Engineer: The target is a helix-hairpin-helix domain-containing protein from Actinomycetes.

Target sequence: MQVRALVSHHLDRGDRFDGVKIGRPATGALIDAGYLSISDLPSDLHDLASLHGVGPAALERLADARG

Starting nanobody, numbered sequentially along the chain: DVQLVESGGGLVQAGGSLRVSCAASGRTSSIVVVGWFRQAPGKEREFVAAIIWVNGRTYYADSVKGRFTISRDSAKNTVYLQMNSLKPEDTAVYYCAAKERFDLELLVLPDGYDYWGQGTQVTVSS

Structure prediction before any mutation:
Amino acid sequence: MQVRALVSHHLDRGDRFDGVKIGRPATGALIDAGYLSISDLPSDLHDLASLHGVGPAALERLADARG
Amino acid sequence: DVQLVESGGGLVQAGGSLRVSCAASGRTSSIVVVGWFRQAPGKEREFVAAIIWVNGRTYYADSVKGRFTISRDSAKNTVYLQMNSLKPEDTAVYYCAAKERFDLELLVLPDGYDYWGQGTQVTVSS
């Protein structure tokens, strides 16, 4: 198990999630729910709206980052 | 108020296979991680495997990597541990556990889990 590599990459509960600036509340909420990268996100990002701290701006930035 | 019930334990010969199951009930929407731990007589409970509910990412202890596979059936709120190439040292009570919040540093630690099952005995004879 390569816990150290994941820790260095995804345990930073700052304002960026997988390099995308969505703010600390949204970043923490995604990590707490088990999402570790953009590729982990559901295809319909509105599924994330139920997470406390994930607002419309965060969803828009995540959608933009996926293309 | 999450309940976890393990099943599928038993006696198996070395080199054999066994699948244990963990059925979750109650407030299952709060589950983020399901893990398997095991405890042999006279030893501390040790991490075996874990799976993240939303994305299926898996983690394994080095001692079981390549032999054990953790998986999930979301339709049944059930997690499985397929154990192949079993060795006598795999003999233990296997416990299912659940976490409500992902924390990689606590993933392998029993104290990091919020709910526990009662365990199922797996005995591997030589």
């Amino acid at each position: 198990m390569q816990v150290r590599a994941l820790v260095s990459h995804h345990l930073d509960r700052g304002d960026r999630f997988d390099g995308v600036k969505i703010g600390r509340p949204a970043t923490g909420a995604l990590i707490d729910a088990g999402y570790l990268s953009i590729s982990d996100l559901p295809s319909d990002l509105h599924d994330l709206a139920s997470l406390h701290g994930v607002g419309p701006a965060a969803l828009e930035r995540l959608a933009d980052a996926r293309g | 108020d999450v309940q976890l019930v393990e099943s599928g334990g038993g006696l198996v010969q070395a080199g054999g296979s066994l699948r244990v199951s963990c059925a979750a009930s109650g407030r299952t929407s709060s589950i983020v991680v399901v893990g398997w731990f095991r405890q042999a007589p006279g030893k501390e409970r040790e991490f075996v495997a874990a799976i993240i509910w939303v994305n299926g990412r898996t983690y394994y202890a080095d001692s079981v990597k390549g032999r054990f596979t953790i998986s999930r059936d979301s339709a049944k709120n059930t997690v499985y541990l397929q154990m192949n190439s079993l060795k006598p040292e795999d003999t233990a009570v296997y416990y299912c556990a659940a976490k409500e919040r992902f924390d990689l540093e606590l993933l392998v630690l029993p104290d990091g889990y919020d709910y526990w099952g009662q365990g199922t005995q797996v005995t591997v004879s030589s």

Analyst: All structures and binding changes here are computed predictions for each variant, not measurements.

Engineer: Is Y59W, in the binder's CDR2, harmful or helpful to the complex?

Analyst: Helpful, by prediction. Tyr59 rests against target Leu6, whereas Trp59 meets target Leu36, which its larger ring may cover more easily. Binder Phe102 loses contact with target Gly34, and binder Leu104 with target Leu6. This variant becomes the template, the best design so far, on which further mutations are made.

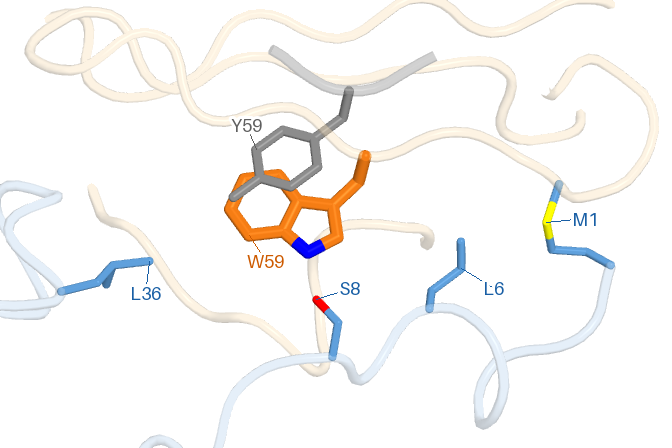
Y59W near target Leu6 and Leu36, with the old side chain gray, the new one orange and target residues blue. The close-ups each come from a single predicted structure, whose polar contacts are dashed; the text counts only contacts that most of the models share.

Engineer: Does V32I+V54I+R57S improve affinity?

Analyst: No, predicted affinity drops sharply. In the template, CDR1 Val32 touches target Ala33 and CDR2 Val54 touches target Tyr35. Binder Arg57 lies against target Leu36, hydrogen-bonds to Ser37 and forms a salt bridge with Asp40. Serine lacks arginine's reach and charge, a plausible cost, but the variant has no reliable placement to confirm that.

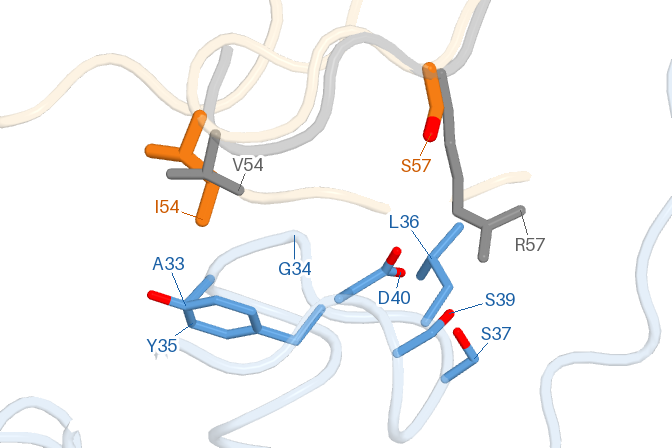
R57S and V54I overlaid on the template's pose, near target Tyr35, Leu36, Ser37 and Asp40.

Engineer: Should I52V+W59Y be considered a gain-of-binding variant?

Analyst: No, it loses much of its predicted binding. This step undoes the favorable tryptophan and shortens CDR2 Ile52, which sits against target Gly34 and Leu36. Both mutations may thin the packing around target Leu36, so Trp59 stays.

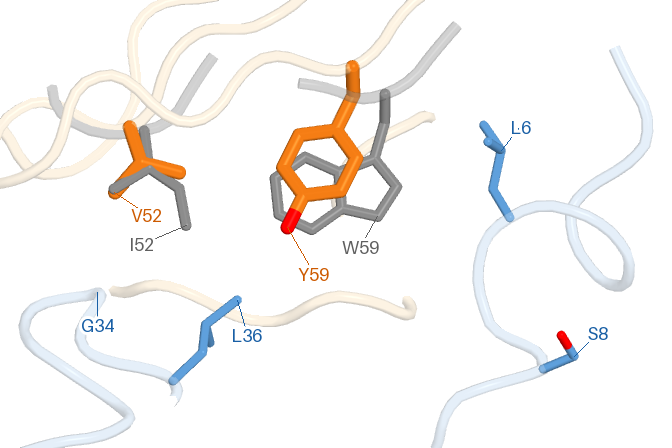
W59Y and I52V beside target Leu6, Gly34 and Leu36.

Engineer: Does V54I+F102I tend to improve or spoil binding?

Analyst: It is predicted to spoil it badly. Phe102, in CDR3, nestles among target Leu11, Ile31 and Leu36, with backbone hydrogen bonds linking it to target Arg13 and Asp32. A branched isoleucine may fill that space poorly, though the extra bulk at binder position 54, beside target Tyr35, could also contribute.

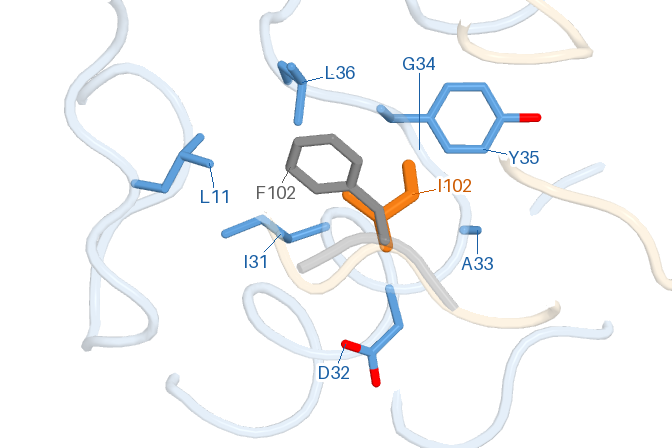
F102I overlaid on the template's pose, among target Leu11, Ile31, Asp32 and Leu36.

Engineer: True or false: with R101G+L104I, the binder no longer binds as well as the template.

Analyst: True, it is expected to bind less well. In the template's CDR3, Arg101 forms a salt bridge with target Asp32, although it also lies near the like charge of target Arg13. Binder Leu104 touches target Val7 and Leu11. Glycine gives up the bridge and may loosen the loop, while isoleucine reshapes a hydrophobic contact.

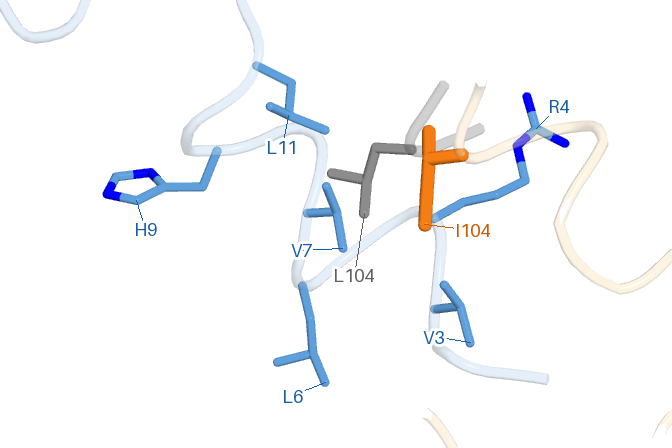
L104I near target Val3, Val7 and Leu11.

Engineer: Is I52V+R101K+L104P harmful or helpful?

Analyst: Very harmful in the prediction, with no dependable bound arrangement. Valine trims the side chain facing target Gly34 and Leu36, and lysine offers a shorter positive partner for target Asp32. Proline may bend CDR3 where it meets target Val7 and Leu11. Their separate costs are unknown.

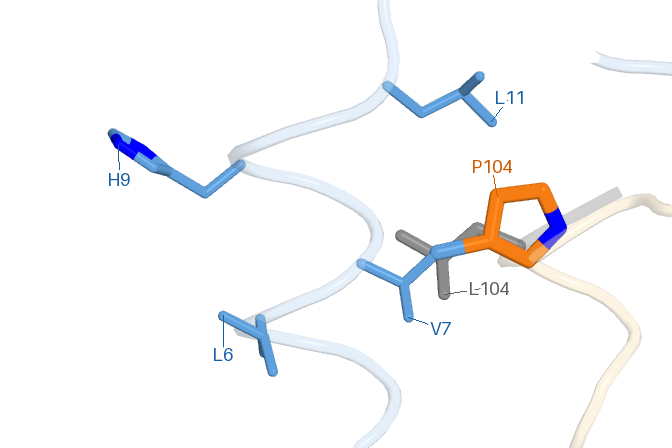
L104P near target Leu6, Val7 and Leu11.

Engineer: Does I52V+V54S+R101K improve affinity for the target?

Analyst: No, modelled affinity drops. Two mutations recur from the previous step, now with binder Leu104 intact and a small polar serine replacing the valine against target Tyr35. The milder loss suggests that serine costs less than the proline does, but this variant's contacts are also uncertain.

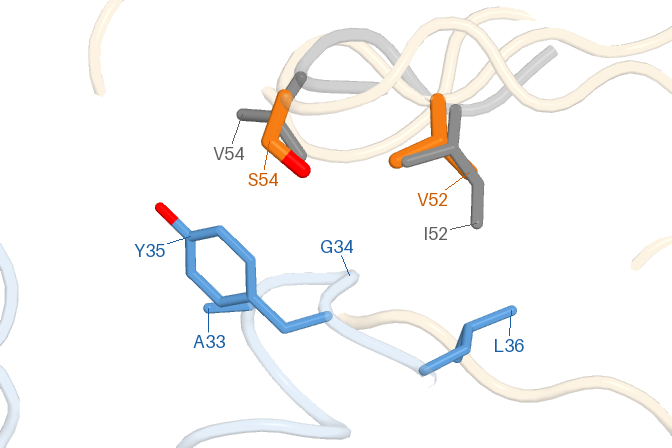
V54S and I52V beside target Gly34, Tyr35 and Leu36.

Engineer: Does N55T+R57H count as a gain-of-binding variant?

Analyst: Yes, it gains predicted binding. In CDR2, Thr55 keeps Asn55's hydrogen bond to the target Gly34 backbone, loses the one to target Asp40 and adds packing against target Tyr35. His57 stays against target Leu36 and hydrogen-bonds to Asp40, giving up arginine's salt bridge and its bond to target Ser37. A snugger fit may outweigh the lost charge pairing. Both mutations enter the template.

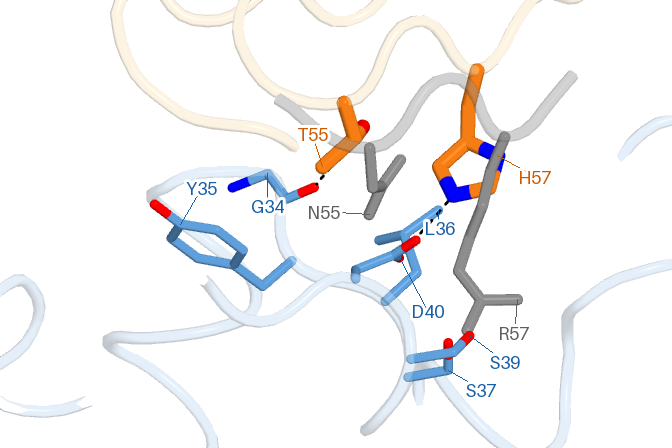
R57H and N55T along target Gly34, Tyr35, Leu36, Ser37 and Asp40.

Engineer: Does I52A+L104A tend to improve binding or spoil it?

Analyst: It spoils computed binding severely. Binder Ile52 covers target Gly34 and Leu36, while binder Leu104 now reaches target Val3, Val7 and Leu11. Alanine's lone methyl group probably leaves both patches poorly covered.

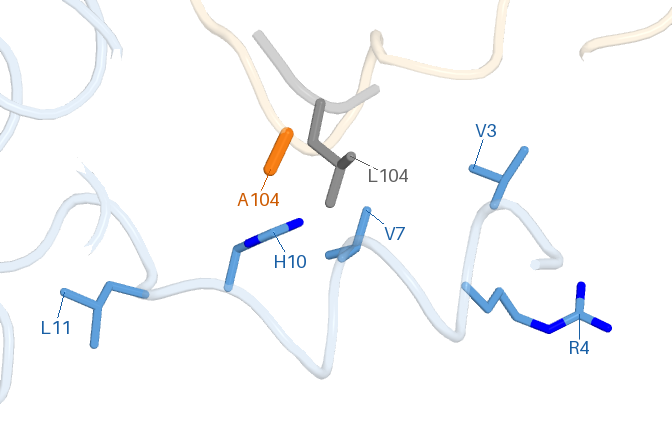
L104A facing target Val3, Val7 and Leu11.

Engineer: True or false: R101Y+D103Y leaves the binder weaker than the template.

Analyst: True, it is predicted to bind far less well. Binder Tyr101 still touches target Asp32 but cannot form a salt bridge. Binder Tyr103 leans on target Arg13, which Asp103 only grazes. Elsewhere, binder Phe102 loses target Ile31, and binder Glu105 loses a salt bridge with target Arg4, so the two rings may unsettle CDR3 as a whole.

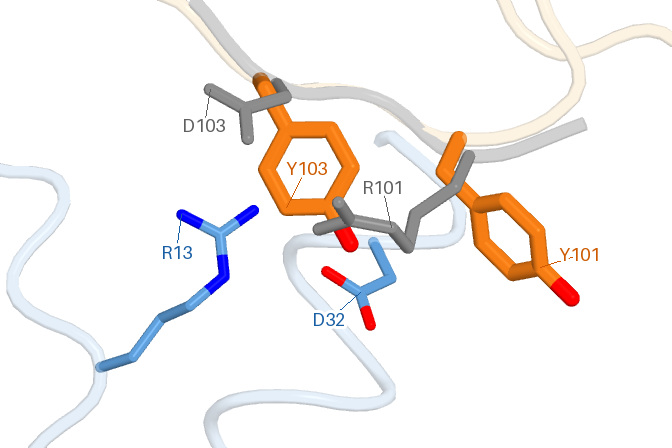
R101Y and D103Y beside target Arg13 and Asp32.

Engineer: Is I52N+H57K harmful or helpful to the complex?

Analyst: Strongly harmful, as modelled. Asparagine puts a polar amide where the binder meets target Gly34 and Leu36. Lysine could pair with target Asp40, but lacks the ring that His57 lays against it. This step alone cannot apportion the loss.

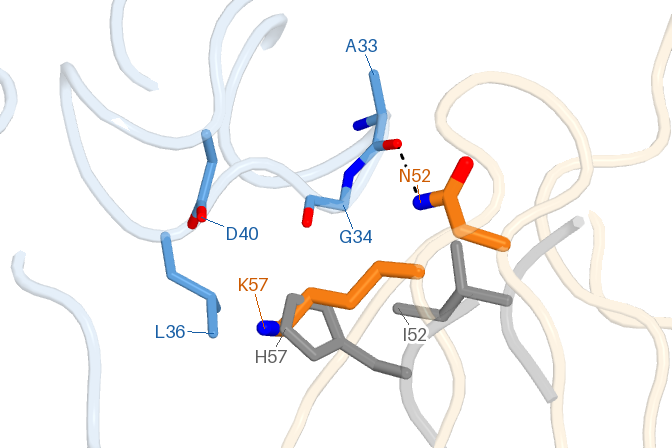
I52N and H57K near target Gly34, Leu36 and Asp40.

Engineer: Does I52N alone improve affinity?

Analyst: No, predicted affinity falls steeply even with binder His57 retained, so this mutation suffices for a large loss. Burying an amide against target Gly34 and Leu36 probably strips away its water without supplying good replacement hydrogen bonds.

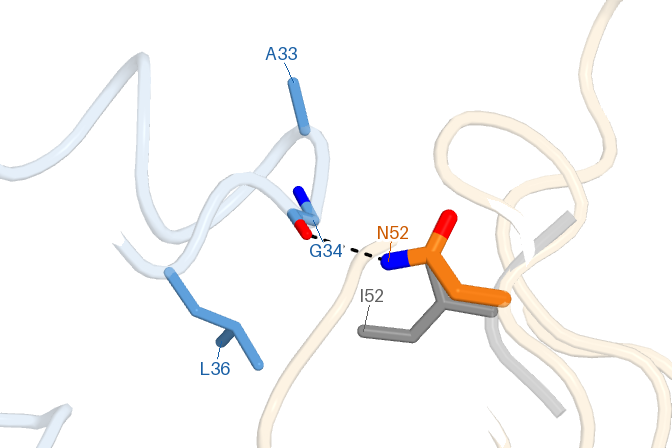
I52N beside target Ala33, Gly34 and Leu36.

Engineer: Should I52P+L104F be considered a gain of binding?

Analyst: No, the expected loss is large. Proline replaces the isoleucine on target Gly34 and Leu36 and may distort CDR2. Phenylalanine may be too bulky where leucine meets target Val3, Val7 and Leu11. Without a trustworthy placement, both remain inferences.

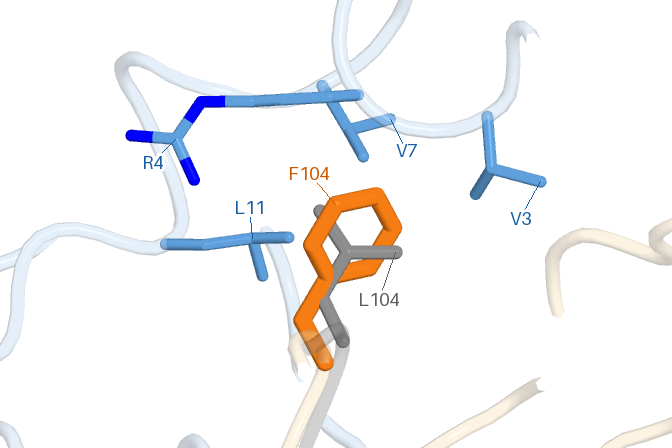
L104F overlaid on the template's pose, near target Val3, Val7 and Leu11.

Engineer: Does F102L+L104I tend to improve or spoil binding?

Analyst: It is predicted to spoil it greatly. Both side chains stay hydrophobic, so shape seems to matter. Leucine may not span target Leu11, Ile31, Asp32 and Leu36 as Phe102 does. However, L104I also appears in an earlier losing step and may share the blame.

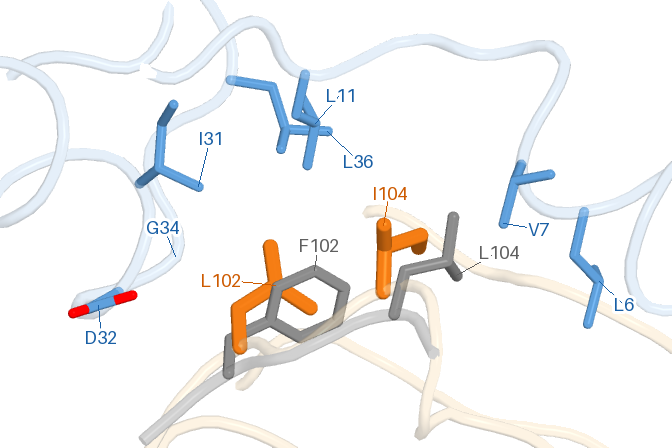
F102L and L104I among target Val7, Leu11, Ile31 and Leu36.

Engineer: True or false: with I52P+F102N, the binder no longer matches the template's binding.

Analyst: True, its computed binding is much weaker. Binder Ile52 and Phe102 both press on target Leu36 from different loops. Swapping them for a rigid proline and a polar asparagine probably dismantles that hydrophobic cluster.

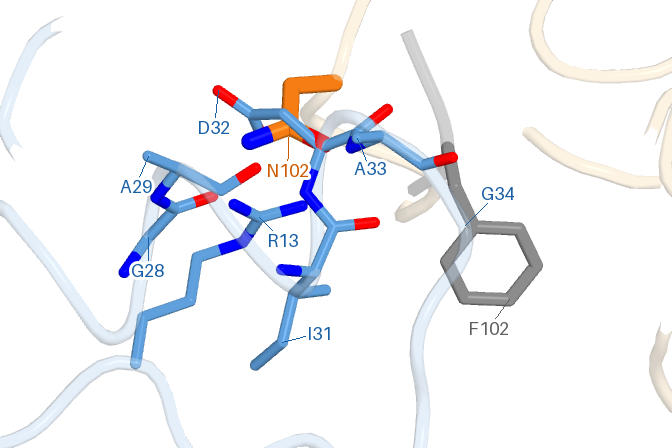
F102N overlaid on the template's pose, near target Arg13, Ile31 and Asp32.

Engineer: Is W53L+L104E harmful or helpful?

Analyst: Helpful, by prediction, and both mutations join the template. Neither Trp53 nor Leu53 in CDR2 holds a consistent target contact. Binder Glu104 lets go of target Val3 but still touches Val7 and Leu11, while binder Val54 gains target Gly34. Glutamate's methylene groups may preserve enough packing, with its charge suiting nearby target Arg13. Leu53 could help indirectly, so neither mutation earns sole credit.

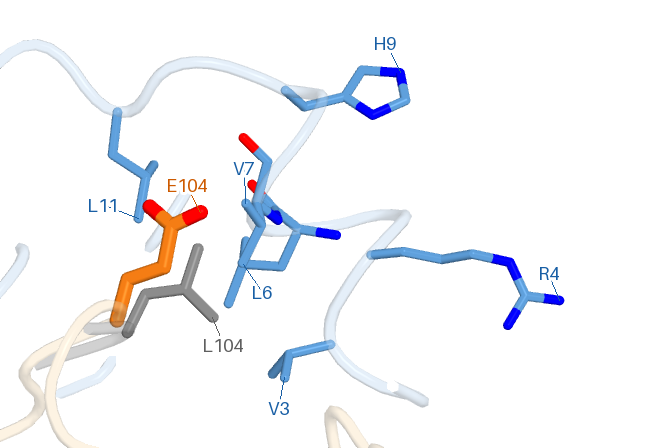
L104E near target Val3, Val7 and Leu11.

Engineer: Does E105D+L107F+V108A improve affinity?

Analyst: Yes, predicted affinity improves, and all three CDR3 mutations are kept. Asp105 brushes target Arg4, where this template's Glu105 has no lasting contact. Leu107's faint touch and Val108's packing on target Val3 both disappear. Binder Glu104 now reaches target Arg13, while binder Arg101 sheds both its unfavorable closeness to that arginine and its salt bridge with target Asp32. Binder Phe102 loses target Leu11. The mutated residues' own contacts don't explain the gain; a better charge arrangement around target Arg13 might.

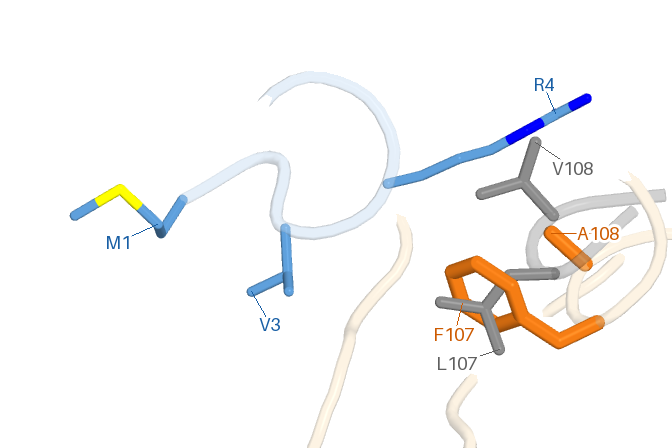
V108A and L107F near target Met1, Val3 and Arg4.

Engineer: Is I52T+F107G a gain-of-binding variant?

Analyst: No, it loses heavily in predicted binding. Threonine is branched like isoleucine but smaller and more polar, probably a poor match for target Gly34 and Leu36. Binder Phe107 has no stable target contact to lose, although glycine could make CDR3 too flexible.

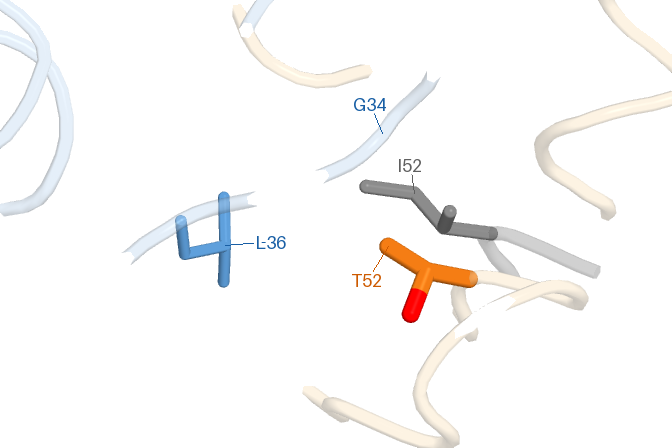
I52T beside target Gly34 and Leu36.

Engineer: Does D105T+F107I tend to improve or spoil binding?

Analyst: It tends to spoil it in the prediction. Binder Thr105 loses the light contact with target Arg4, while Ile107 picks up target Val3. Binder Arg101 regains its salt bridge with target Asp32, and Phe102 regains target Leu11, but binder Glu104 parts from target Arg13. That pairing may matter more than the recovered contacts.

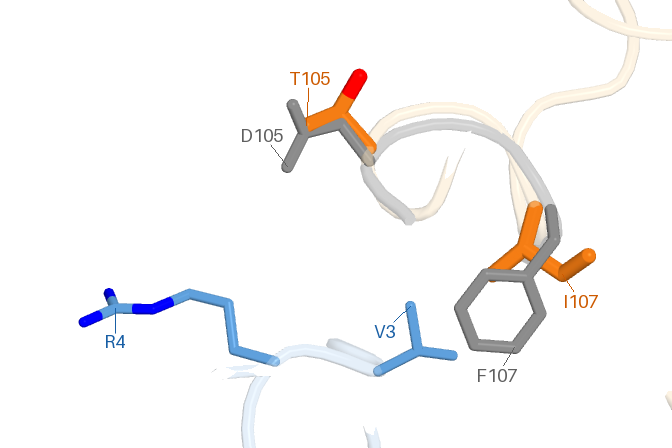
F107I and D105T near target Val3 and Arg4.

Engineer: Which design is best overall?

Analyst: The one carrying W53L+N55T+R57H+Y59W+L104E+E105D+L107F+V108A. It is predicted to bind far better than the start, with a confidently modelled interface that includes a salt bridge from binder Glu104 to target Arg13.

Its sequence: DVQLVESGGGLVQAGGSLRVSCAASGRTSSIVVVGWFRQAPGKEREFVAAIILVTGHTWYADSVKGRFTISRDSAKNTVYLQMNSLKPEDTAVYYCAAKERFDEDLFALPDGYDYWGQGTQVTVSS

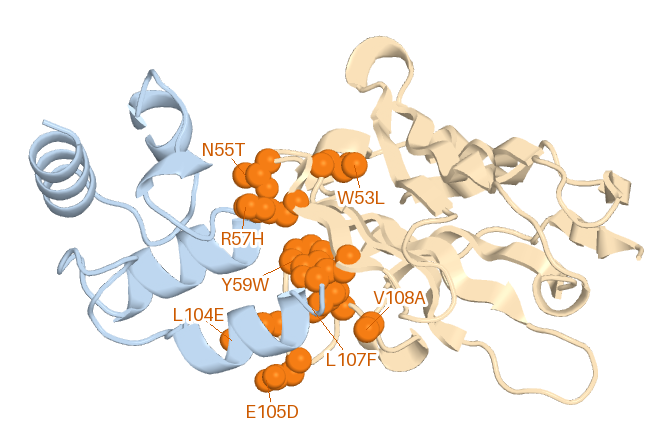
The whole final complex, with the target pale blue, the binder pale orange and side chains that differ from the start as orange spheres.

Engineer: What does this target want from a binder?

Analyst: The predictions favor hydrophobic packing around target Leu36, supplied by an aliphatic Ile52, a broad Trp59 ring and an aromatic Phe102 on the binder. Phe102 also touches target Ile31 and makes backbone hydrogen bonds with target Arg13 and Asp32. Alongside, binder Val32 covers target Ala33, and binder Val54 covers target Gly34 and Tyr35.

Around that core, they favor compact hydrogen-bonding residues, Thr55 for the target Gly34 backbone and His57 for target Asp40. In CDR3, they favor keeping Arg101 against target Asp32 and placing an acidic Glu104 across target Val7 and Leu11 to reach Arg13. Contact with target Val3 appears dispensable.

They disfavor smaller or polar replacements for binder Ile52, and loss of the ring at Phe102. Variants that replace binder Arg101, or put isoleucine, proline, alanine or phenylalanine at position 104, also fare worse. Only Y59W and I52N are assessed alone, so the other preferences rest on combined mutations and modelled contacts.